# Stepwise replacements in a nanobody against a DUF5678 protein

The starting design was a 117-residue nanobody (VHH) that could not be placed with confidence on its target, a DUF5678 domain-containing protein from Thermoprotei. Every structure and every effect on binding described here came from computation, not from experiment.

Target sequence: MNKKIVAIKNVDEKLYRKFKALAALKGLSLGEAFNQALSLWINMSERVKVIEYLAVEEEAEANRRVYRELEDSLLKNYKDKYIAIAKGKFLGVFESRDEALDAVKRLKPRHAIITKVEPKKPRVIELGMSLFEVVR

Starting nanobody: QVQLQESGGGLVQPGGSLRLSCAASGFTPSIAEMRWYRQAPGEEREFVAFITLLVDLTNYADSVKGRFTISRDNGKNTLYLQMNSLKPEDTAVYFCVAITTPPRESWGQGTQVTVSS

Co-folded model of the target and the binder:
Amino acid sequence: MNKKIVAIKNVDEKLYRKFKALAALKGLSLGEAFNQALSLWINMSERVKVIEYLAVEEEAEANRRVYRELEDSLLKNYKDKYIAIAKGKFLGVFESRDEALDAVKRLKPRHAIITKVEPKKPRVIELGMSLFEVVR
Amino acid sequence: QVQLQESGGGLVQPGGSLRLSCAASGFTPSIAEMRWYRQAPGEEREFVAFITLLVDLTNYADSVKGRFTISRDNGKNTLYLQMNSLKPEDTAVYFCVAITTPPRESWGQGTQVTVSS
């Protein structure tokens, strides 16, 4: 419904000639072909973000499973120490949060758990547009 | 069950060097971290150094930084502590410790290091 004239700099001339030729073969105006290209690019970009989100969530679930398996042993033996879990593996026991973070950084994971070993308490997690409390 | 055996302790003059070894046996690779602790007569155990096995992160007590080096041999499940510039204050029984997955401590029997003029 609302169509606009736009000017775009730095378009690759060889790519644009090919784009025009393909639009003509398909019986499309340049505007119609451009709108299809924009739509495809936007849809692909959204799919990539979903794939990345799912990969992060899968890794996070693996780490949470490890934490649940180890929690009682950690509370028994390492109260007030720090631990790290990443890529589904327990990385060790540490004296500070910074040491735990250093171990995680070496592994470059999508998700990690870094926490002080202590009895569970409520905490607030901020997720950008919303704020909620997670109780374990 | 992880079993640990230390070796390499002994008597050395101030300024000297020793290399401690700790051989791990039992079920591995369930070890997540290995540590050295030491205990002088009449004192509590003191942390010396750790190494994490997955990412080889190391750290040291301030009293030994620059003088001691922790390392390991992946092929033989052996932990090392290279101790340089030894001081009388380093005199202690040195213990190798493994922290497993699930987290449990397994301790060696210790090896005596004596630094005396």

Residues are numbered sequentially along each chain, not by an antibody scheme. Each step was made on the best design so far, called the current lead, and compared with it.

## Step 1: V55T + T101R

With V55T + T101R in place, the binder was predicted to underperform the starting design. The replacements put a hydroxyl into CDR2 and a long, positively charged side chain into CDR3. Neither design had a reliable placement, so contacts could not explain the difference. The starting design remained the current lead.

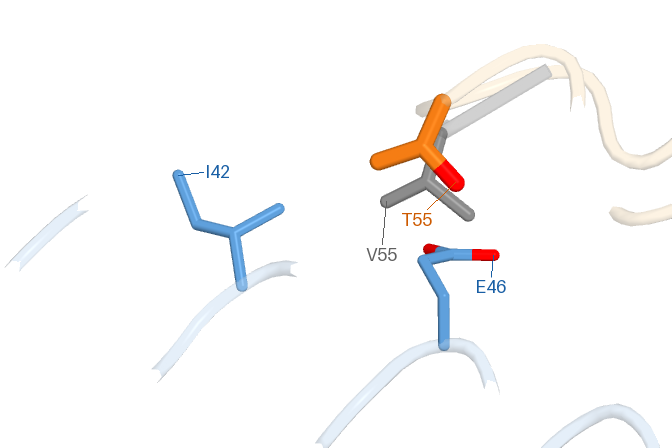
V55T near target I42 and E46, with the old binder laid onto the new pose, the old side chain in gray, the new one in orange and target residues in blue. Here and below, any dashes link polar atoms that lie close in one sampled model; the discussion ignores those that don't recur across predictions.

## Step 2: E33Q

Predicted affinity for the E33Q variant went up. The nanobody now had a well-defined placement, in which Q33 of CDR1 lay against target G92 and hydrogen-bonded to the backbone of target V93.

Glutamine is about the size of glutamate, but it is neutral and can donate hydrogen bonds as well as accept them. That probably suited a position against a target strand, where a charge would be costly to bury. E33Q was carried forward.

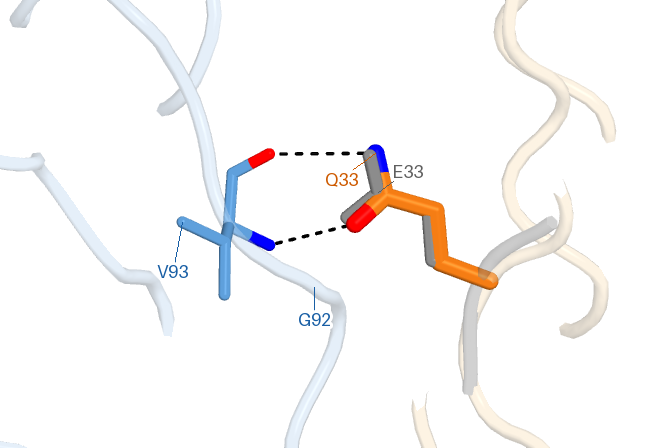
E33Q beside target G92 and V93.

## Step 3: N59Y

N59Y weakened predicted affinity for the target. In CDR2, N59 had hydrogen-bonded to target E99. The tyrosine also made such a bond and added packing against the same residue, so the contacts alone did not explain the loss. The ring may have been awkward to accommodate there. N59 was kept.

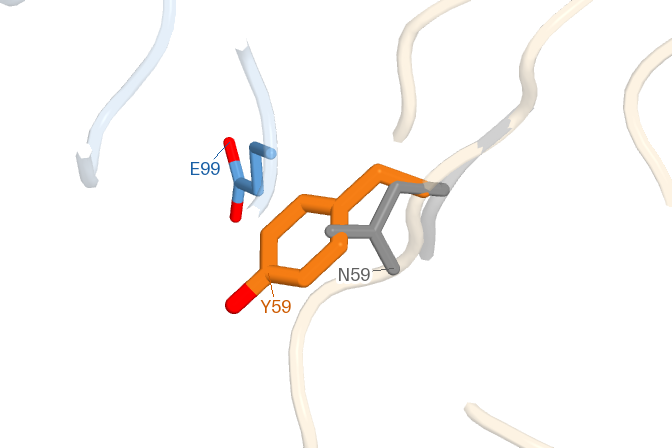
N59Y beside target E99.

## Step 4: V55S + P102R

Against the target, the V55S + P102R form performed better in the prediction than the current lead. In CDR2, serine preserved valine's contacts with target A103, R106 and L107, including a hydrogen bond from its own backbone to R106. In CDR3, P102 had rested against target L70, whereas arginine only grazed L70 and S73. Binder T101 also lost its packing against target F90, as did binder P103 against target S73.

These thinner contacts did not account for the gain. Removing a proline may have let CDR3 relax, but neither replacement was tested alone. Both were carried forward.

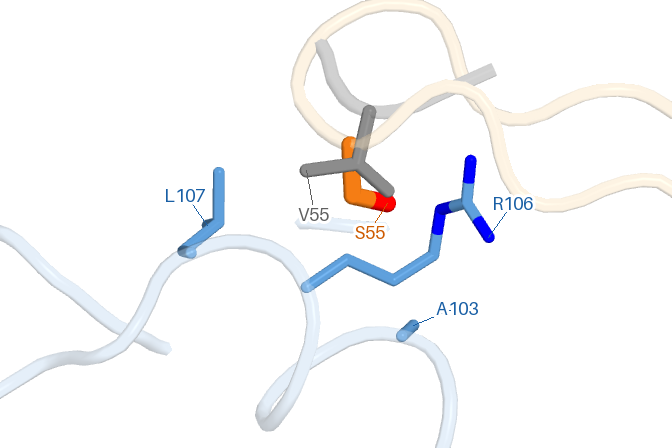
V55S with target A103, R106 and L107.

## Step 5: T100I + R104V

With T100I + R104V in place, the modelled binder fell far short of the current lead. Both CDR3 residues had been marginal to the interface, T100 brushing target F90 and R104 brushing target Y78, yet the variant could no longer be placed reliably. Exchanging two polar residues for branched hydrophobic ones may have changed the loop's shape. The pair was dropped.

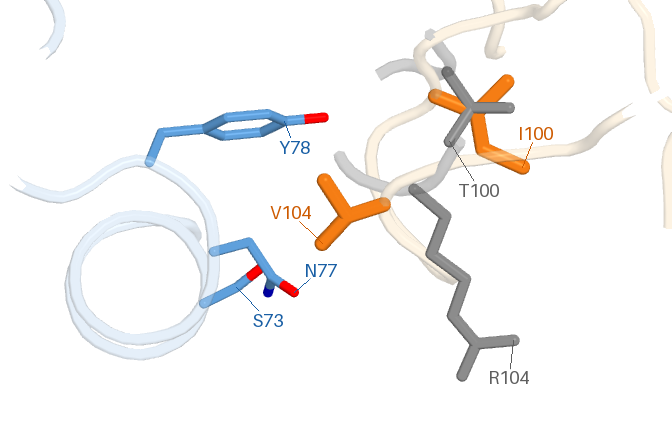
T100I + R104V with target S73, N77 and Y78.

## Step 6: S55L + T101V

Predicted affinity for the S55L + T101V variant went down sharply. Binder S55 had sat against target A103, R106 and L107, while binder T101 had made light contact with target L70 and F90. The variant had no dependable binding geometry.

Leucine may have been too long for a site that had accepted serine and valine, or CDR3 may have needed the threonine hydroxyl. The current lead was unchanged.

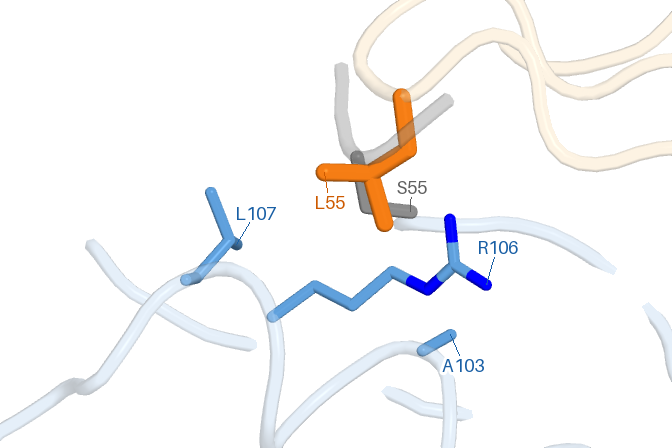
S55L with target A103, R106 and L107.

## Step 7: A32F + F50P

A32F + F50P greatly weakened computed affinity for the target. A32 in CDR1 had packed against target F90, and F50 in CDR2 against target F94 and E99. After the replacements, the nanobody's position became uncertain.

Either change could have been responsible. Phenylalanine needs much more room than alanine, while proline at position 50 removed both an aromatic ring and a backbone hydrogen-bond donor. Neither was kept.

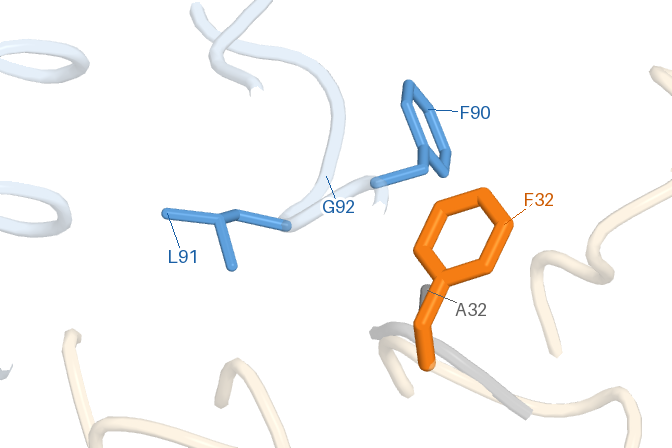
A32F with target F90, L91 and G92, the variant laid onto the earlier design's pose.

## Step 8: D56G

The D56G form was predicted to perform about on a par with the current lead. This CDR2 residue hydrogen-bonded to target R106 through its own backbone, and glycine did the same. The acidic side chain therefore seemed to contribute little, even beside an arginine. With no clear gain, D56 stayed.

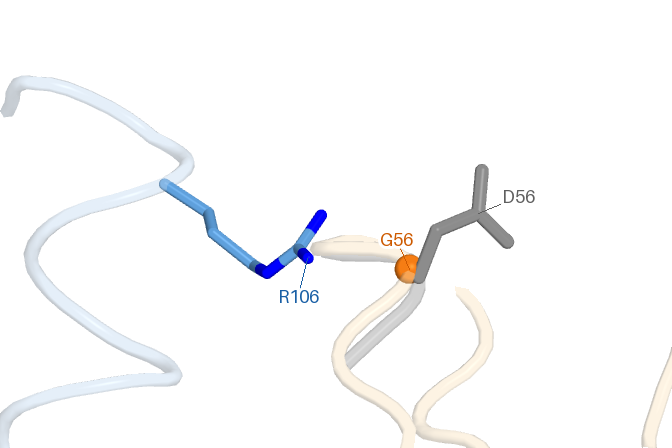
D56G beside target R106.

## Step 9: F50Y + L57Y

With F50Y + L57Y in CDR2, the binder was predicted to outbind the current lead. Y50 kept an aromatic ring against target F94 and now hydrogen-bonded to target E99, which phenylalanine had only leaned on. Y57 covered target D102, A103 and R106, as leucine had. Nearby, binder S55 traded its packing against target A103 for a hydrogen bond to that residue's backbone.

Tyrosine combines a broad ring with a polar tip, which plausibly suited this partly charged surface. The gain belonged to the pair, and both replacements were carried forward.

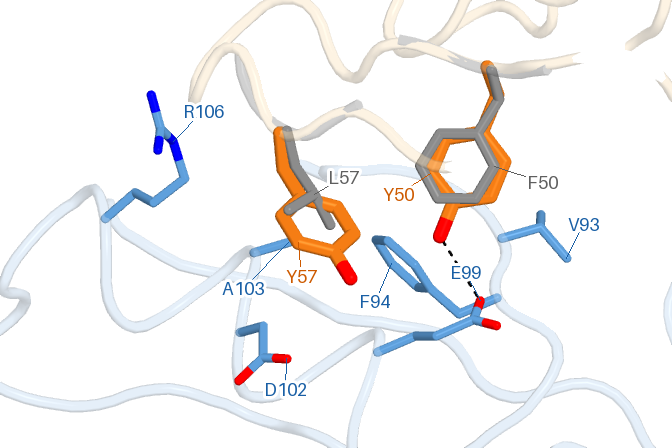
F50Y + L57Y with target V93, F94, E99, D102, A103 and R106.

## Step 10: S55V + Y57L

Predicted affinity for the S55V + Y57L variant went down. This step restored two starting CDR2 residues while retaining Y50. Leucine met target D102, A103 and R106 just as tyrosine had. Valine kept the bond from its backbone to target R106, but it could only pack against target A103, where serine had made a hydrogen bond.

The result suggested that the serine hydroxyl, the larger ring at position 57 or both were useful alongside Y50. The current lead kept S55 and Y57.

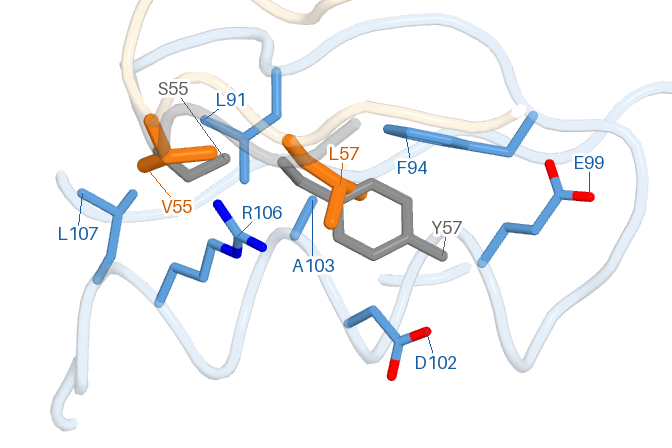
S55V + Y57L among target residues including D102, A103, R106 and L107.

## Step 11: Y57R

Y57R weakened modelled affinity for the target. The CDR2 arginine still lay along target D102, A103 and R106, and it formed a salt bridge with D102. However, it also brought a positive charge close to target R106, and binder S55 lost its backbone hydrogen bond to that residue.

On a helix face carrying both charges, the repulsion and the lost bond apparently outweighed the salt bridge. Y57 was retained.

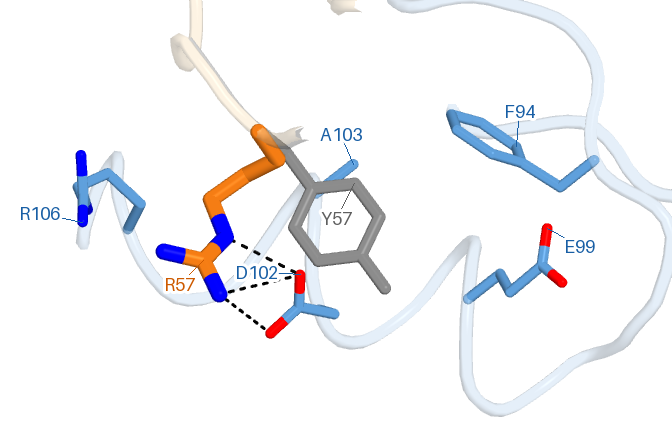
Y57R with target F94, E99, D102, A103 and R106.

## Step 12: L54R + D56L

Against the target, the L54R + D56L form was computed to perform worse than the current lead. In CDR2, L54 had nestled against target K89, L91 and L107. Arginine kept the first two contacts, lost L107 and placed its charge near that of K89. Binder position 56 made only slight contact with target R106, whether aspartate or leucine.

Because position 56 had tolerated glycine, L54R seemed the likelier cause, although it was not isolated. Both replacements were discarded.

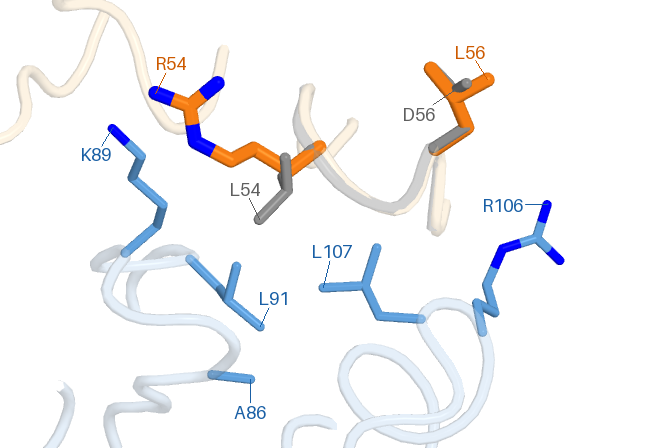
L54R + D56L with target A86, K89, L91, R106 and L107.

## Step 13: Y50L + I99F

With Y50L + I99F in place, the binder was predicted to underperform the current lead by a wide margin. In CDR2, leucine lost the tyrosine's packing against target F94 and its hydrogen bond to target E99, although binder Y57 picked up contact with F94. In CDR3, F99 met target Y78 and V93 as isoleucine had, but binder P103 lost its packing against target L74, Y78 and F90.

The smaller residue may have left a gap under CDR2 while the larger one displaced part of CDR3. Neither was carried forward.

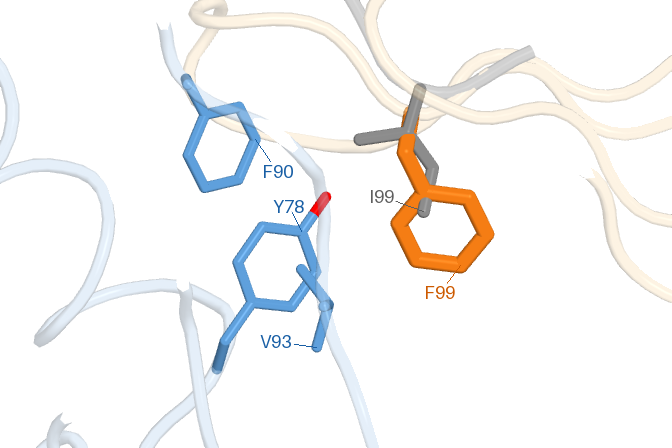
I99F with target Y78, F90 and V93.

## Step 14: I99N + T101S

Predicted affinity for the I99N + T101S variant fell steeply. In CDR3, I99 had packed against target Y78 and V93, which asparagine hardly reached. Binder position 101 remained in faint contact with target L70 and F90.

Loss of hydrophobic packing at position 99 was the most visible explanation, though T101S could have contributed. The current lead stood.

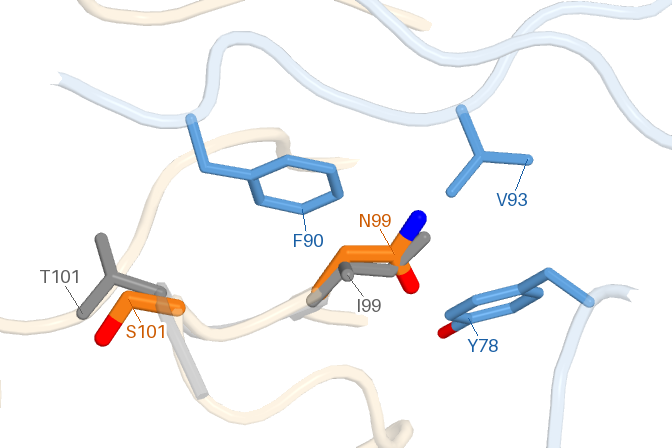
I99N + T101S with target Y78, F90 and V93.

## Step 15: P103A + E105T

P103A + E105T improved predicted affinity for the target. In CDR3, alanine preserved proline's packing against target L74, Y78 and F90, and its backbone formed hydrogen bonds to target S73, N77 and Y78. Threonine hydrogen-bonded to target Y78, as glutamate had, and added a bond from its backbone. Binder I99 also gained contact with target F90.

Replacing proline frees a backbone NH and loosens the chain's geometry, which may have helped the loop settle against the end of the target helix. The shorter, neutral T105 may also have helped. Both were kept.

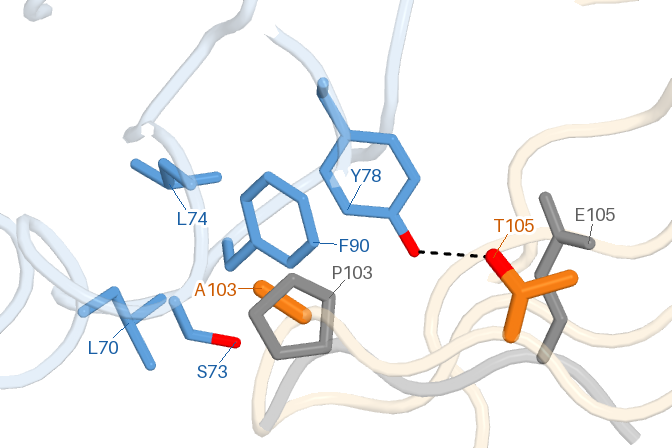
P103A + E105T with target L70, S73, L74, Y78 and F90.

## The resulting design

The best design overall came from step 15 and carried E33Q + F50Y + V55S + L57Y + P102R + P103A + E105T. It was predicted to bind far better than the starting nanobody, and its interface was modelled with confidence.

Final sequence: QVQLQESGGGLVQPGGSLRLSCAASGFTPSIAQMRWYRQAPGEEREFVAYITLLSDYTNYADSVKGRFTISRDNGKNTLYLQMNSLKPEDTAVYFCVAITTRARTSWGQGTQVTVSS

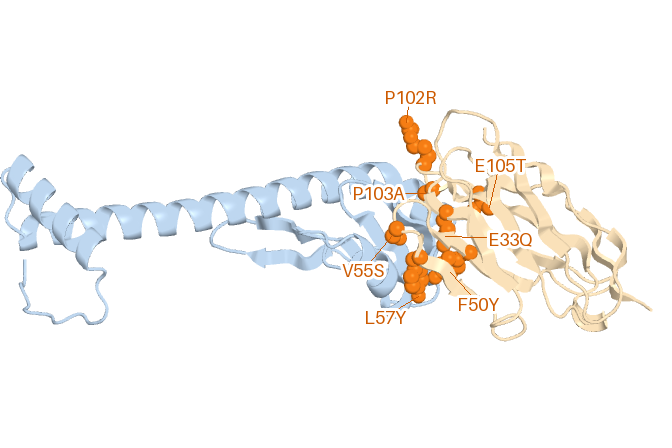
The whole final complex, with the target in pale blue, the binder in pale orange and the side chains that differ from the start as orange spheres.

## What this target wants from a binder

Along the target strand from K89 to F94, the predictions favored close packing and hydrogen bonds to the backbone. In CDR1, a small A32 lay against target F90, while Q33 and R35 bonded to the backbone of target V93. A neutral amide in place of the acid at binder position 33 was the only gain traced to a single replacement.

Where that strand met the target helix spanning E99 to L107, they favored uncharged contact residues in CDR2. Binder Y50 supplied a ring for target F94 and a hydroxyl for target E99, supported by binder T52 and a compact N59, respectively. Hydrophobic L54, small polar S55 and aromatic Y57 on the binder covered target K89 and the helix face.

Around target S73 to Y78 and F90, they favored an aliphatic I99 in CDR3 and a loop backbone free to hydrogen-bond from binder positions 102 to 105, with neither starting proline retained.

The predictions argued against tyrosine at binder position 59 and against arginine near target R106 or, less certainly, K89. The largest losses all came from paired replacements, so the remaining cautions for the binder are tentative: avoid extra bulk at 32 or 55, loss of the ring at 50, an aromatic or polar residue at 99, and branched hydrophobic residues at 100, 101 or 104.